# Mutating a nanobody against the Clp protease proteolytic subunit

The target was the bacterial ATP-dependent Clp protease proteolytic subunit.

Target sequence: MSYVPIVIEPTSRGERAYDIYSRLLKERIIFVCSTVEDHMANLIVAQLLFLEAENPKKDIYIYINSPEEL

Starting nanobody, numbered sequentially along the chain: QVQLVESGGGLVQAGGSLKVSCAASGRTLSRSIMAWFRQAPGKEREFVSGIYFGGSTYYADSVKGRFTISRDNTKNTVSLQMDSLKPEDTAVYYCAAWDLDPVGTGIYVVRTYWGQGTQVTVSS

The two are predicted to dock like this:
Amino acid sequence: MSYVPIVIEPTSRGERAYDIYSRLLKERIIFVCSTVEDHMANLIVAQLLFLEAENPKKDIYIYINSPEEL
Amino acid sequence: QVQLVESGGGLVQAGGSLKVSCAASGRTLSRSIMAWFRQAPGKEREFVSGIYFGGSTYYADSVKGRFTISRDNTKNTVSLQMDSLKPEDTAVYYCAAWDLDPVGTGIYVVRTYWGQGTQVTVSS
Repeated sequence: MSYVPIVIEPTSRGERAYDIYSRLLKERIIFVCSTVEDHMANLIVAQLLFLEAENPKKDIYIYINSPEEL
Repeated sequence: QVQLVESGGGLVQAGGSLKVSCAASGRTLSRSIMAWFRQAPGKEREFVSGIYFGGSTYYADSVKGRFTISRDNTKNTVSLQMDSLKPEDTAVYYCAAWDLDPVGTGIYVVRTYWGQGTQVTVSS
């Protein structure tokens, strides 16, 4: 398992911690790593479905940082 | 605008086979994730199978070994070959596509499309 950075976001009620991927998802950004395993593929579709249900009118962004040609 | 149109649904006996297809019309989906979902009466829509733009495929556990997803980029279609069908496979099957439009280096905006569905009925 790779190390997942934690980010701290100040809020009006204090501080809230996120792993970096959850924080990006909050901004409707799906981050795809350099390799895609079968279970990670299911996570991508699940994230797409979640964001569409959350707000069908706002854009969804995907960032692909993979040397594999996809 | 892109429209997804499913075809190939119908009535089939348990143990039989059926192939459903989904054609995208309008512009070519140059980089897309395509997937099949299904919804039986009184149940929530559930994921069946997906295929990534690189050709990797994945399946729900309930259909592994029985269903095969494939894509023909020249015809802009995705197909689902369904073998060893069971009555519990009875559902409306929906095609979905998430097309990736480049907006920066490695960054894409997602365009989402859904089909209208095709009925698959498996009799015992």

Every structure and outcome here came from computation rather than from an assay.

## The CDR3 strand and its surroundings

The first candidate changed the binder's tryptophan 98 to tyrosine and arginine 111 to phenylalanine, and its predicted affinity was lower than the starting design's. Trp98 had rested on target Val45 and Leu48 and hydrogen-bonded to Glu52, while binder Arg111 formed a salt bridge with target Asp59. The candidate could not be placed reliably, but phenylalanine has no charge to sustain that bridge.

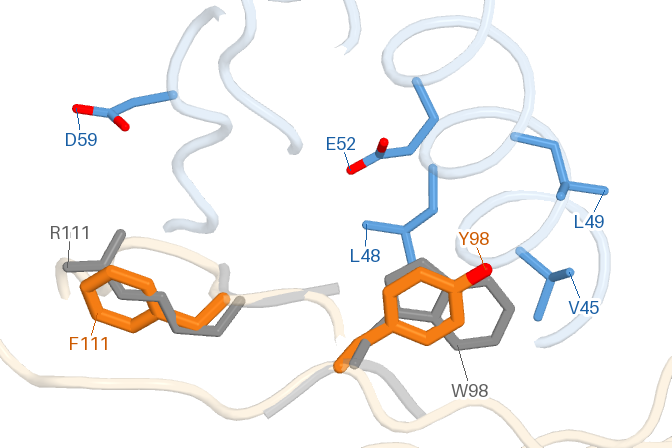
Tryptophan 98 to tyrosine and arginine 111 to phenylalanine near target Glu52 and Asp59, with old side chains gray, new ones orange and target residues blue. These views use one predicted model apiece and draw its polar contacts as dashes; only those that persist from model to model count as bonds in the text.

Phenylalanine 53 to tyrosine, tryptophan 98 to tyrosine, glycine 106 to proline and isoleucine 107 to lysine together gave a predicted loss. Binder Tyr98 kept only target Leu48, and position 53 left target Ile64 and merely grazed Leu70. Binder Pro106 preserved its backbone hydrogen bond, so the thinner aromatic contacts seemed the likelier cause.

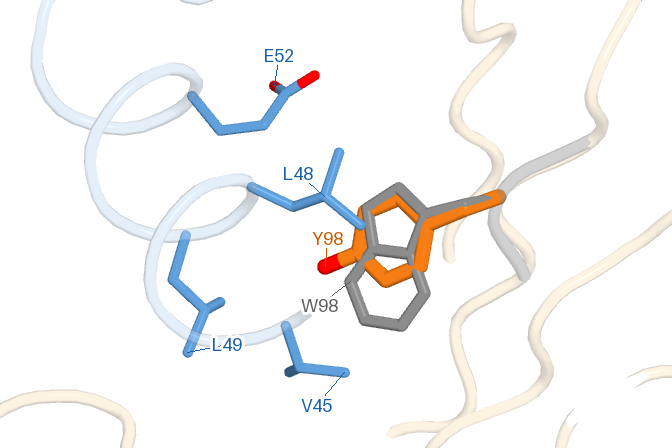
Tryptophan 98 to tyrosine beside target Val45, Leu48 and Glu52.

Changing glycine 54 to phenylalanine, glycine 106 to alanine, isoleucine 107 to proline and valine 110 to threonine was predicted to impair binding. Binder residues 106, 108 and 110 had paired backbone to backbone with target Ile64, Ile62 and Ile60, like neighboring strands in a sheet. Proline may have distorted this strand, though no dependable structure emerged to show it.

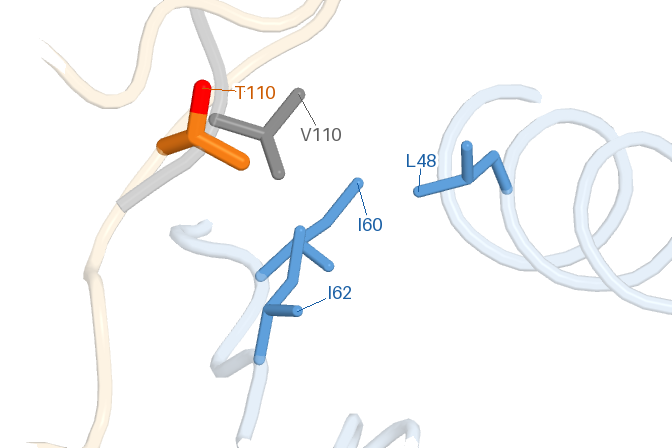
Valine 110 to threonine among target Leu48, Ile60 and Ile62.

A candidate with glycine 54 to arginine, leucine 100 to tyrosine, tyrosine 108 to histidine and valine 110 to glycine had much lower predicted affinity. Binder Tyr108 had covered target Ile64, and binder Val110 had sat among target Leu48, Ile60 and Ile62. Glycine could have emptied that hydrophobic site and loosened the strand, but the new arrangement was uncertain.

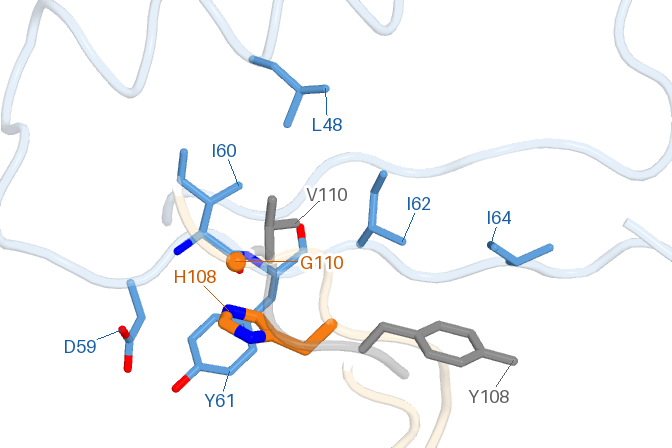
Tyrosine 108 to histidine and valine 110 to glycine, laid onto the earlier pose near target Leu48, Ile60, Ile62 and Ile64.

## CDR1, CDR2 and the edges of the strand

Arginine 31 to phenylalanine, isoleucine 33 to tyrosine and valine 109 to methionine brought a large predicted loss. Binder Val109 had lain against target Asp59 and Tyr61, while the two CDR1 residues made only glancing contact. A bulky ring at 33 might have crowded the target helix around Val45, although the complex was too uncertain to tell.

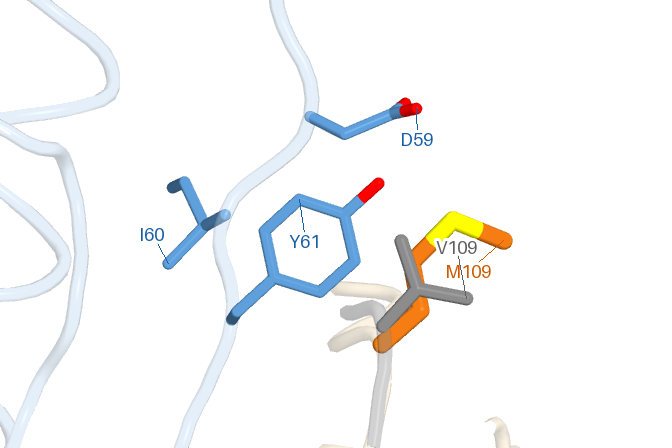
Valine 109 to methionine beside target Asp59 and Tyr61.

With tyrosine 52 to arginine, phenylalanine 53 to methionine and valine 109 to glycine, predicted affinity was far lower. Binder Tyr52 had contacted target Ala41 and Ile44 and hydrogen-bonded to the Ala41 backbone, and binder Phe53 had covered target Ile64 and Leu70. No reliable pose remained, perhaps because flexible chains, one of them charged, suited this nonpolar surface poorly.

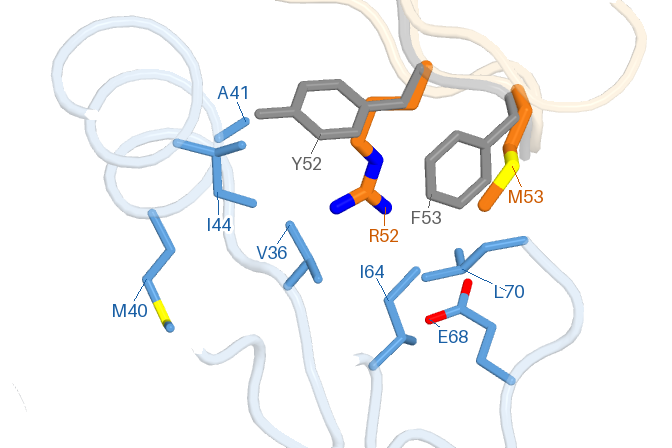
Tyrosine 52 to arginine and phenylalanine 53 to methionine, laid onto the earlier pose near target Ala41, Ile44, Ile64 and Leu70.

Threonine 105 to tryptophan with valine 110 to alanine left predicted affinity about the same. Binder Trp105 only brushed target Tyr63, as threonine had. Binder Ala110 lost target Leu48 but kept Ile60, Ile62 and the backbone bond, suggesting that a small nonpolar side chain could suffice.

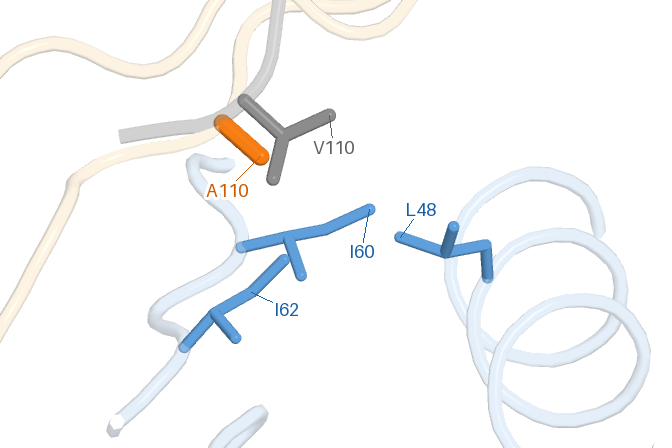
Valine 110 to alanine among target Leu48, Ile60 and Ile62.

Mutating tyrosine 58 to glutamine and isoleucine 107 to phenylalanine was predicted to impair binding severely. Binder Tyr58 had leaned on target Ala41, Asn42 and Val45, and binder Ile107 on target Tyr63. Without a trustworthy structure, added polarity at 58 could not be separated from added bulk at 107.

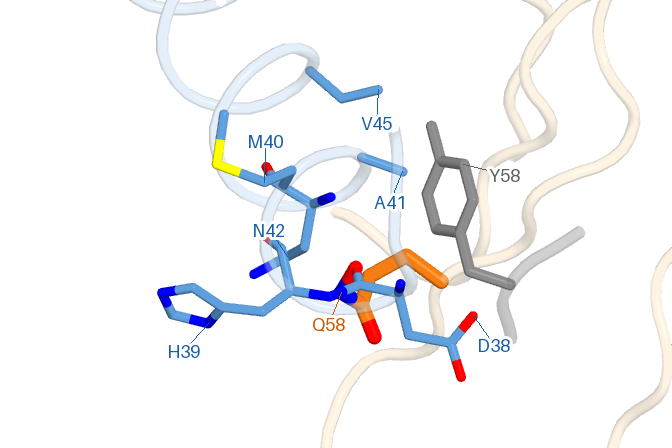
Tyrosine 58 to glutamine near target Ala41, Asn42 and Val45.

Isoleucine 107 to proline, valine 109 to isoleucine and arginine 111 to tyrosine lowered predicted affinity. The original residues had met target Tyr63, Tyr61 and Asp59. The new contacts could not be established, but a proline in the strand and removal of the charge facing Asp59 were both plausible costs.

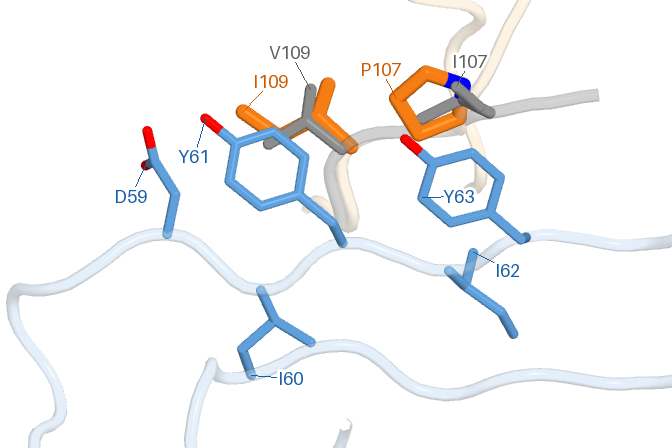
Valine 109 to isoleucine and isoleucine 107 to proline along target Asp59, Tyr61 and Tyr63.

The next candidate combined isoleucine 33 to glutamine, glycine 106 to arginine, isoleucine 107 to leucine and tyrosine 108 to tryptophan, for a predicted loss. Strand pairing survived, and binder Arg106 added contacts, including a hydrogen bond to target Asn65. Losses elsewhere may have outweighed them: binder Phe53 and Trp98 left target Ile64 and Val45, respectively, and binder Thr112 lost its hydrogen bond to target Glu52.

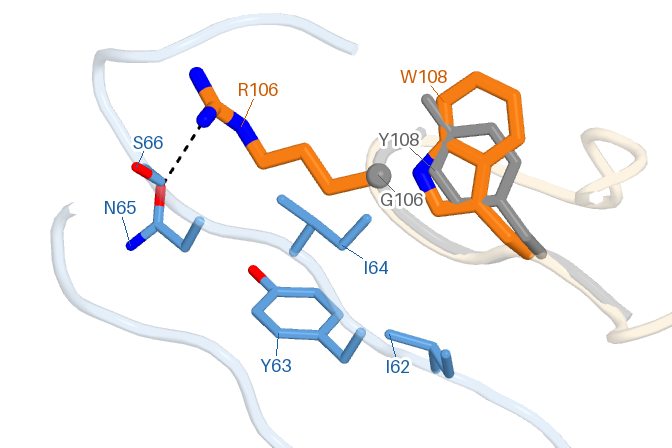
Tyrosine 108 to tryptophan and glycine 106 to arginine near target Tyr63, Ile64 and Asn65.

Isoleucine 33 to leucine, aspartate 99 to glycine, threonine 105 to proline and valine 109 to leucine made no clear difference to predicted binding. Binder Leu109 kept valine's partners, and positions 99 and 105 stayed peripheral. Target Val45 gained binder Leu33 but lost Trp98, possibly an even trade. The starting nanobody remained the best design so far.

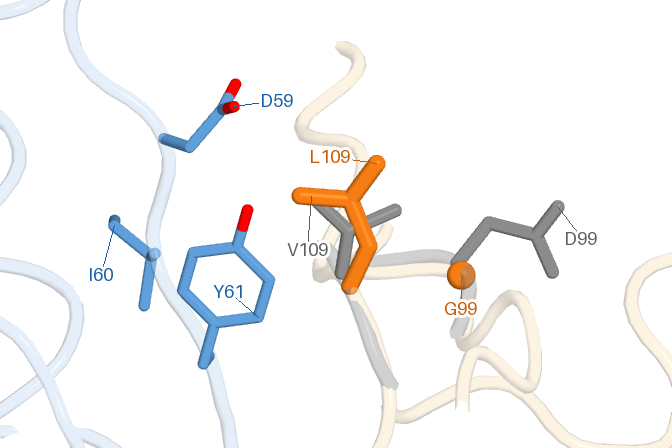
Valine 109 to leucine and aspartate 99 to glycine, with target Asp59 and Tyr61.

## CDR2 and the patch around target Val36

Serine 30 to threonine, arginine 31 to asparagine, phenylalanine 53 to tryptophan and isoleucine 107 to leucine were predicted to improve binding. Binder Trp53 held target Ile64 and Leu70 and also reached Val36. The other mutated positions gained no contacts, and binder Thr112 lost its bond to target Glu52. The larger ring spanning hydrophobic residues was thus the likeliest contributor, though it was not tested alone. All four mutations were carried forward.

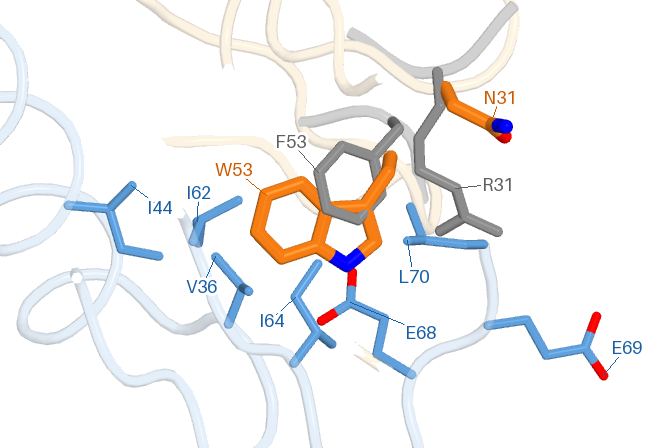
Phenylalanine 53 to tryptophan and arginine 31 to asparagine near target Val36, Ile64 and Leu70.

Against this new best design so far, tyrosine 58 to valine with valine 109 to lysine was predicted to be neutral. Binder Lys109 added a salt bridge to target Asp59, while binder Val58 kept target Ala41 but lost Asp38 and Asn42. The effects may have cancelled, or both may have been small. The candidate was set aside.

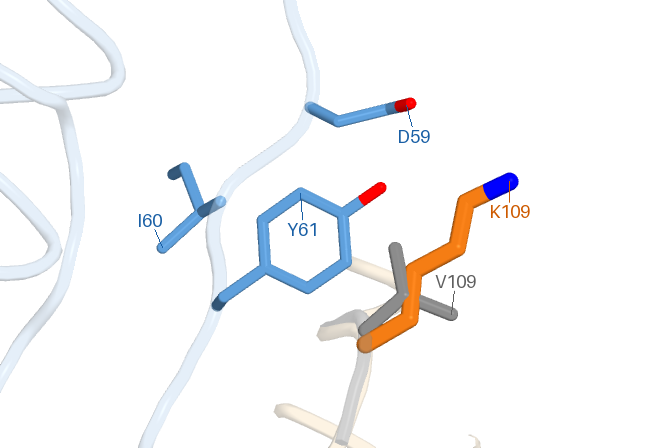
Valine 109 to lysine beside target Asp59 and Tyr61.

After tryptophan 53 to isoleucine and valine 110 to isoleucine, predicted affinity was lower. Binder Ile110 reproduced valine's contacts, but binder Ile53 left target Val36 and Ile64 for the loop at Pro67, Glu68 and Leu70. New backbone bonds to that leucine apparently did not compensate for the missing ring.

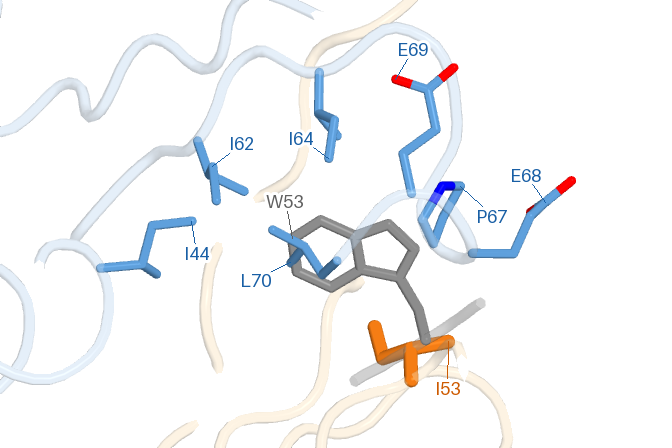
Tryptophan 53 to isoleucine near target Ile64, Pro67, Glu68 and Leu70.

Glycine 54 to asparagine, tyrosine 58 to valine and leucine 100 to phenylalanine produced a predicted gain, and all were kept. Binder Asn54 hydrogen-bonded to the backbone of target Val36, and binder Phe100 lay over target Ile62 and Ile64, where leucine had met Ile62 and Leu70. Binder Val58 hardly reached the helix, so the new amide and ring seemed the more probable sources of the gain.

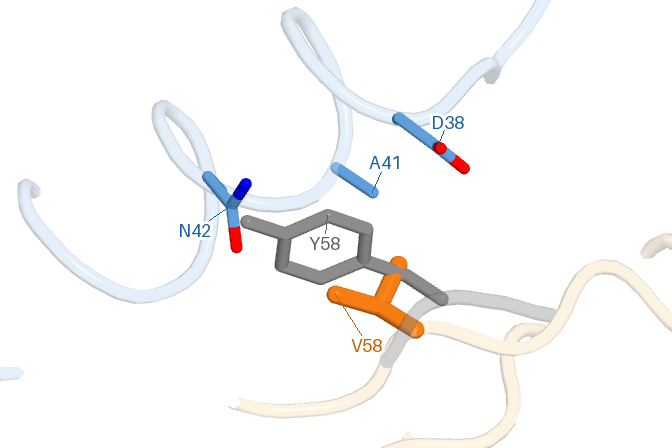
Tyrosine 58 to valine beside target Asp38, Ala41 and Asn42.

Asparagine 31 to leucine, serine 56 to methionine, threonine 57 to lysine and valine 109 to methionine left predicted affinity essentially unchanged and were not adopted. Binder Met56 traded serine's hydrogen bond to target Val36 for packing along Val36, Glu37 and Asp38. Binder Met109 kept valine's partners, suggesting that it had not by itself caused the earlier large loss.

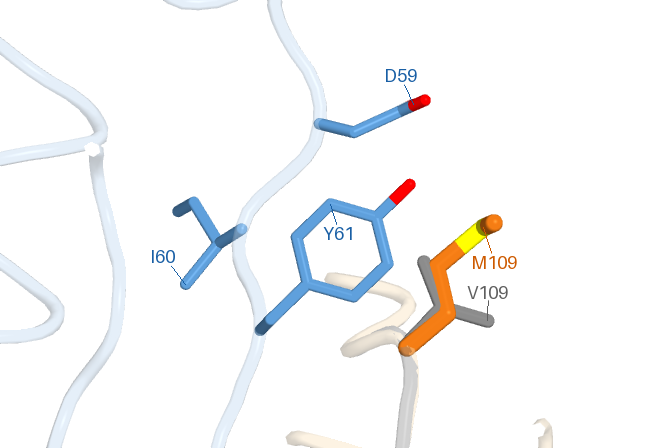
Valine 109 to methionine next to target Asp59, Ile60 and Tyr61.

## The target helix and the end of the strand

With tyrosine 52 to leucine and glycine 106 to serine, predicted affinity was higher, and both joined the best design so far. Binder Ser106 kept the strand pairing, added another hydrogen bond to the backbone of target Ile64 and touched Tyr63, a good fit for a small hydroxyl side chain. Binder Leu52 retained only packing against target Ala41, yet binder Val58 gained target Asn42 and Val45, and binder Phe47 gained target Leu49. The smaller leucine may have let the helix settle closer.

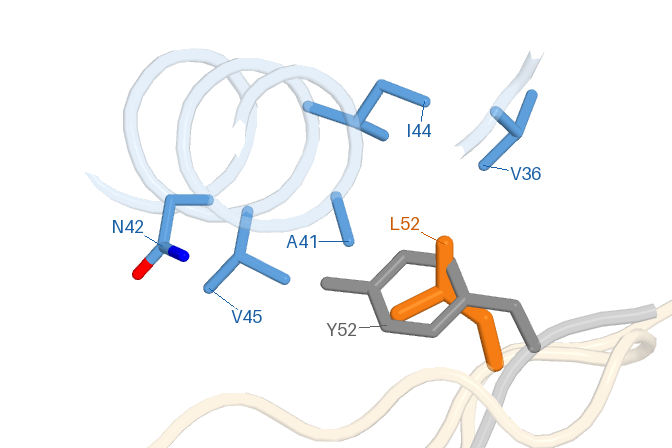
Tyrosine 52 to leucine near target Val36, Ala41 and Val45.

Asparagine 54 to serine, valine 58 to tyrosine, serine 106 to glycine and leucine 107 to isoleucine caused a large predicted loss. Position 54 lost its hydrogen bonds to target Val36 and Glu68, and position 106 its extra bond to target Ile64. Binder Phe47 also left the helix, and binder Trp53 left target Val36. Positions 58 and 107 kept their partners, which pointed toward 54 and 106 without proving either.

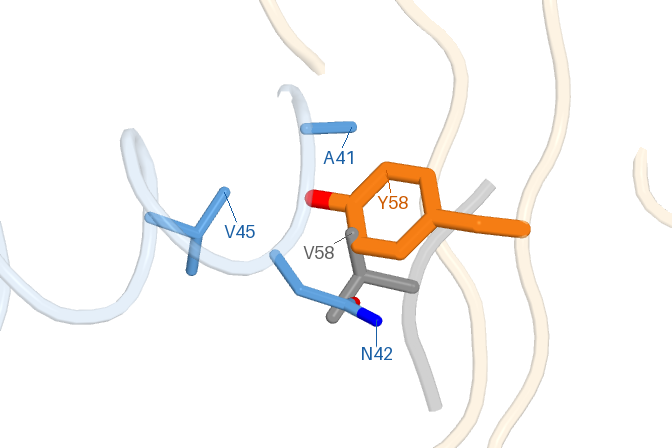
Valine 58 to tyrosine beside target Ala41, Asn42 and Val45.

Leucine 52 to methionine with valine 109 to leucine had little effect on predicted binding. Binder Met52 added target Val36, nearby CDR2 residues gained hydrogen bonds, and binder Leu109 matched valine's contacts. The added contacts did not explain the flat result, and neither mutation was retained.

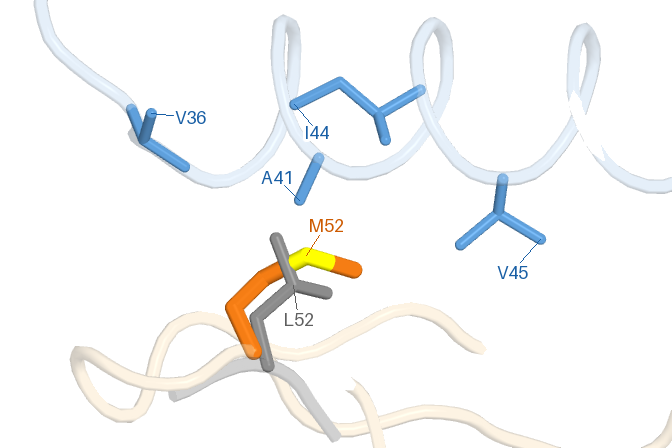
Leucine 52 to methionine near target Val36 and Ala41.

## The whole interface

The best design overall was the candidate that introduced binder Leu52 and Ser106, on top of Thr30, Asn31, Trp53, Asn54, Val58, Phe100 and Leu107. Its predicted affinity was far higher than the starting nanobody's, and its interface was modelled with moderate confidence.

Final sequence: QVQLVESGGGLVQAGGSLKVSCAASGRTLTNSIMAWFRQAPGKEREFVSGILWNGSTVYADSVKGRFTISRDNTKNTVSLQMDSLKPEDTAVYYCAAWDFDPVGTSLYVVRTYWGQGTQVTVSS

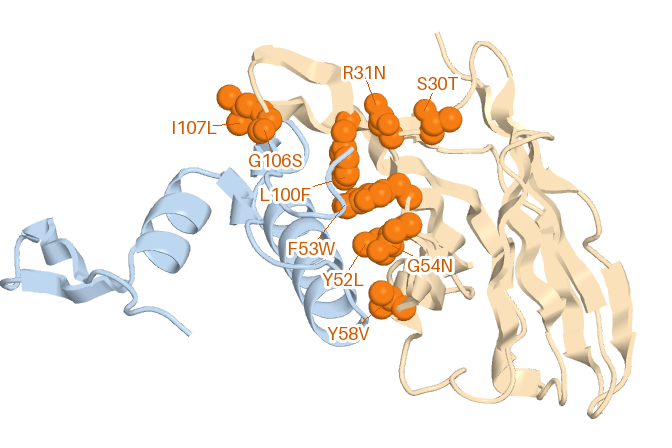
The final complex, with the target pale blue, the binder pale orange and side chains that differ from the start as orange spheres.

The predictions favored a CDR3 strand paired through binder positions 106, 108 and 110 with target Ile64, Ile62 and Ile60. The preferred side chains were serine at 106, tyrosine at 108 and a small nonpolar one at 110, with phenylalanine at 100 covering the same hydrophobic surface. Position 109 accepted leucine, methionine or lysine.

In CDR2, they favored a large aromatic at 53 to span target Val36, Ile64 and Leu70, and a hydrogen-bonding asparagine at 54. Against the target helix, they favored modest hydrophobic residues at 52 and 58, alongside binder Trp98, Phe37 and Phe47.

They disfavored candidates with proline at 107, glycine at 109 or 110, a smaller residue replacing tryptophan at 53 or 98, arginine at 52, glutamine at 58, or an aromatic replacing binder Arg111. Every mutation was tried in combination, so each of these preferences remained an inference.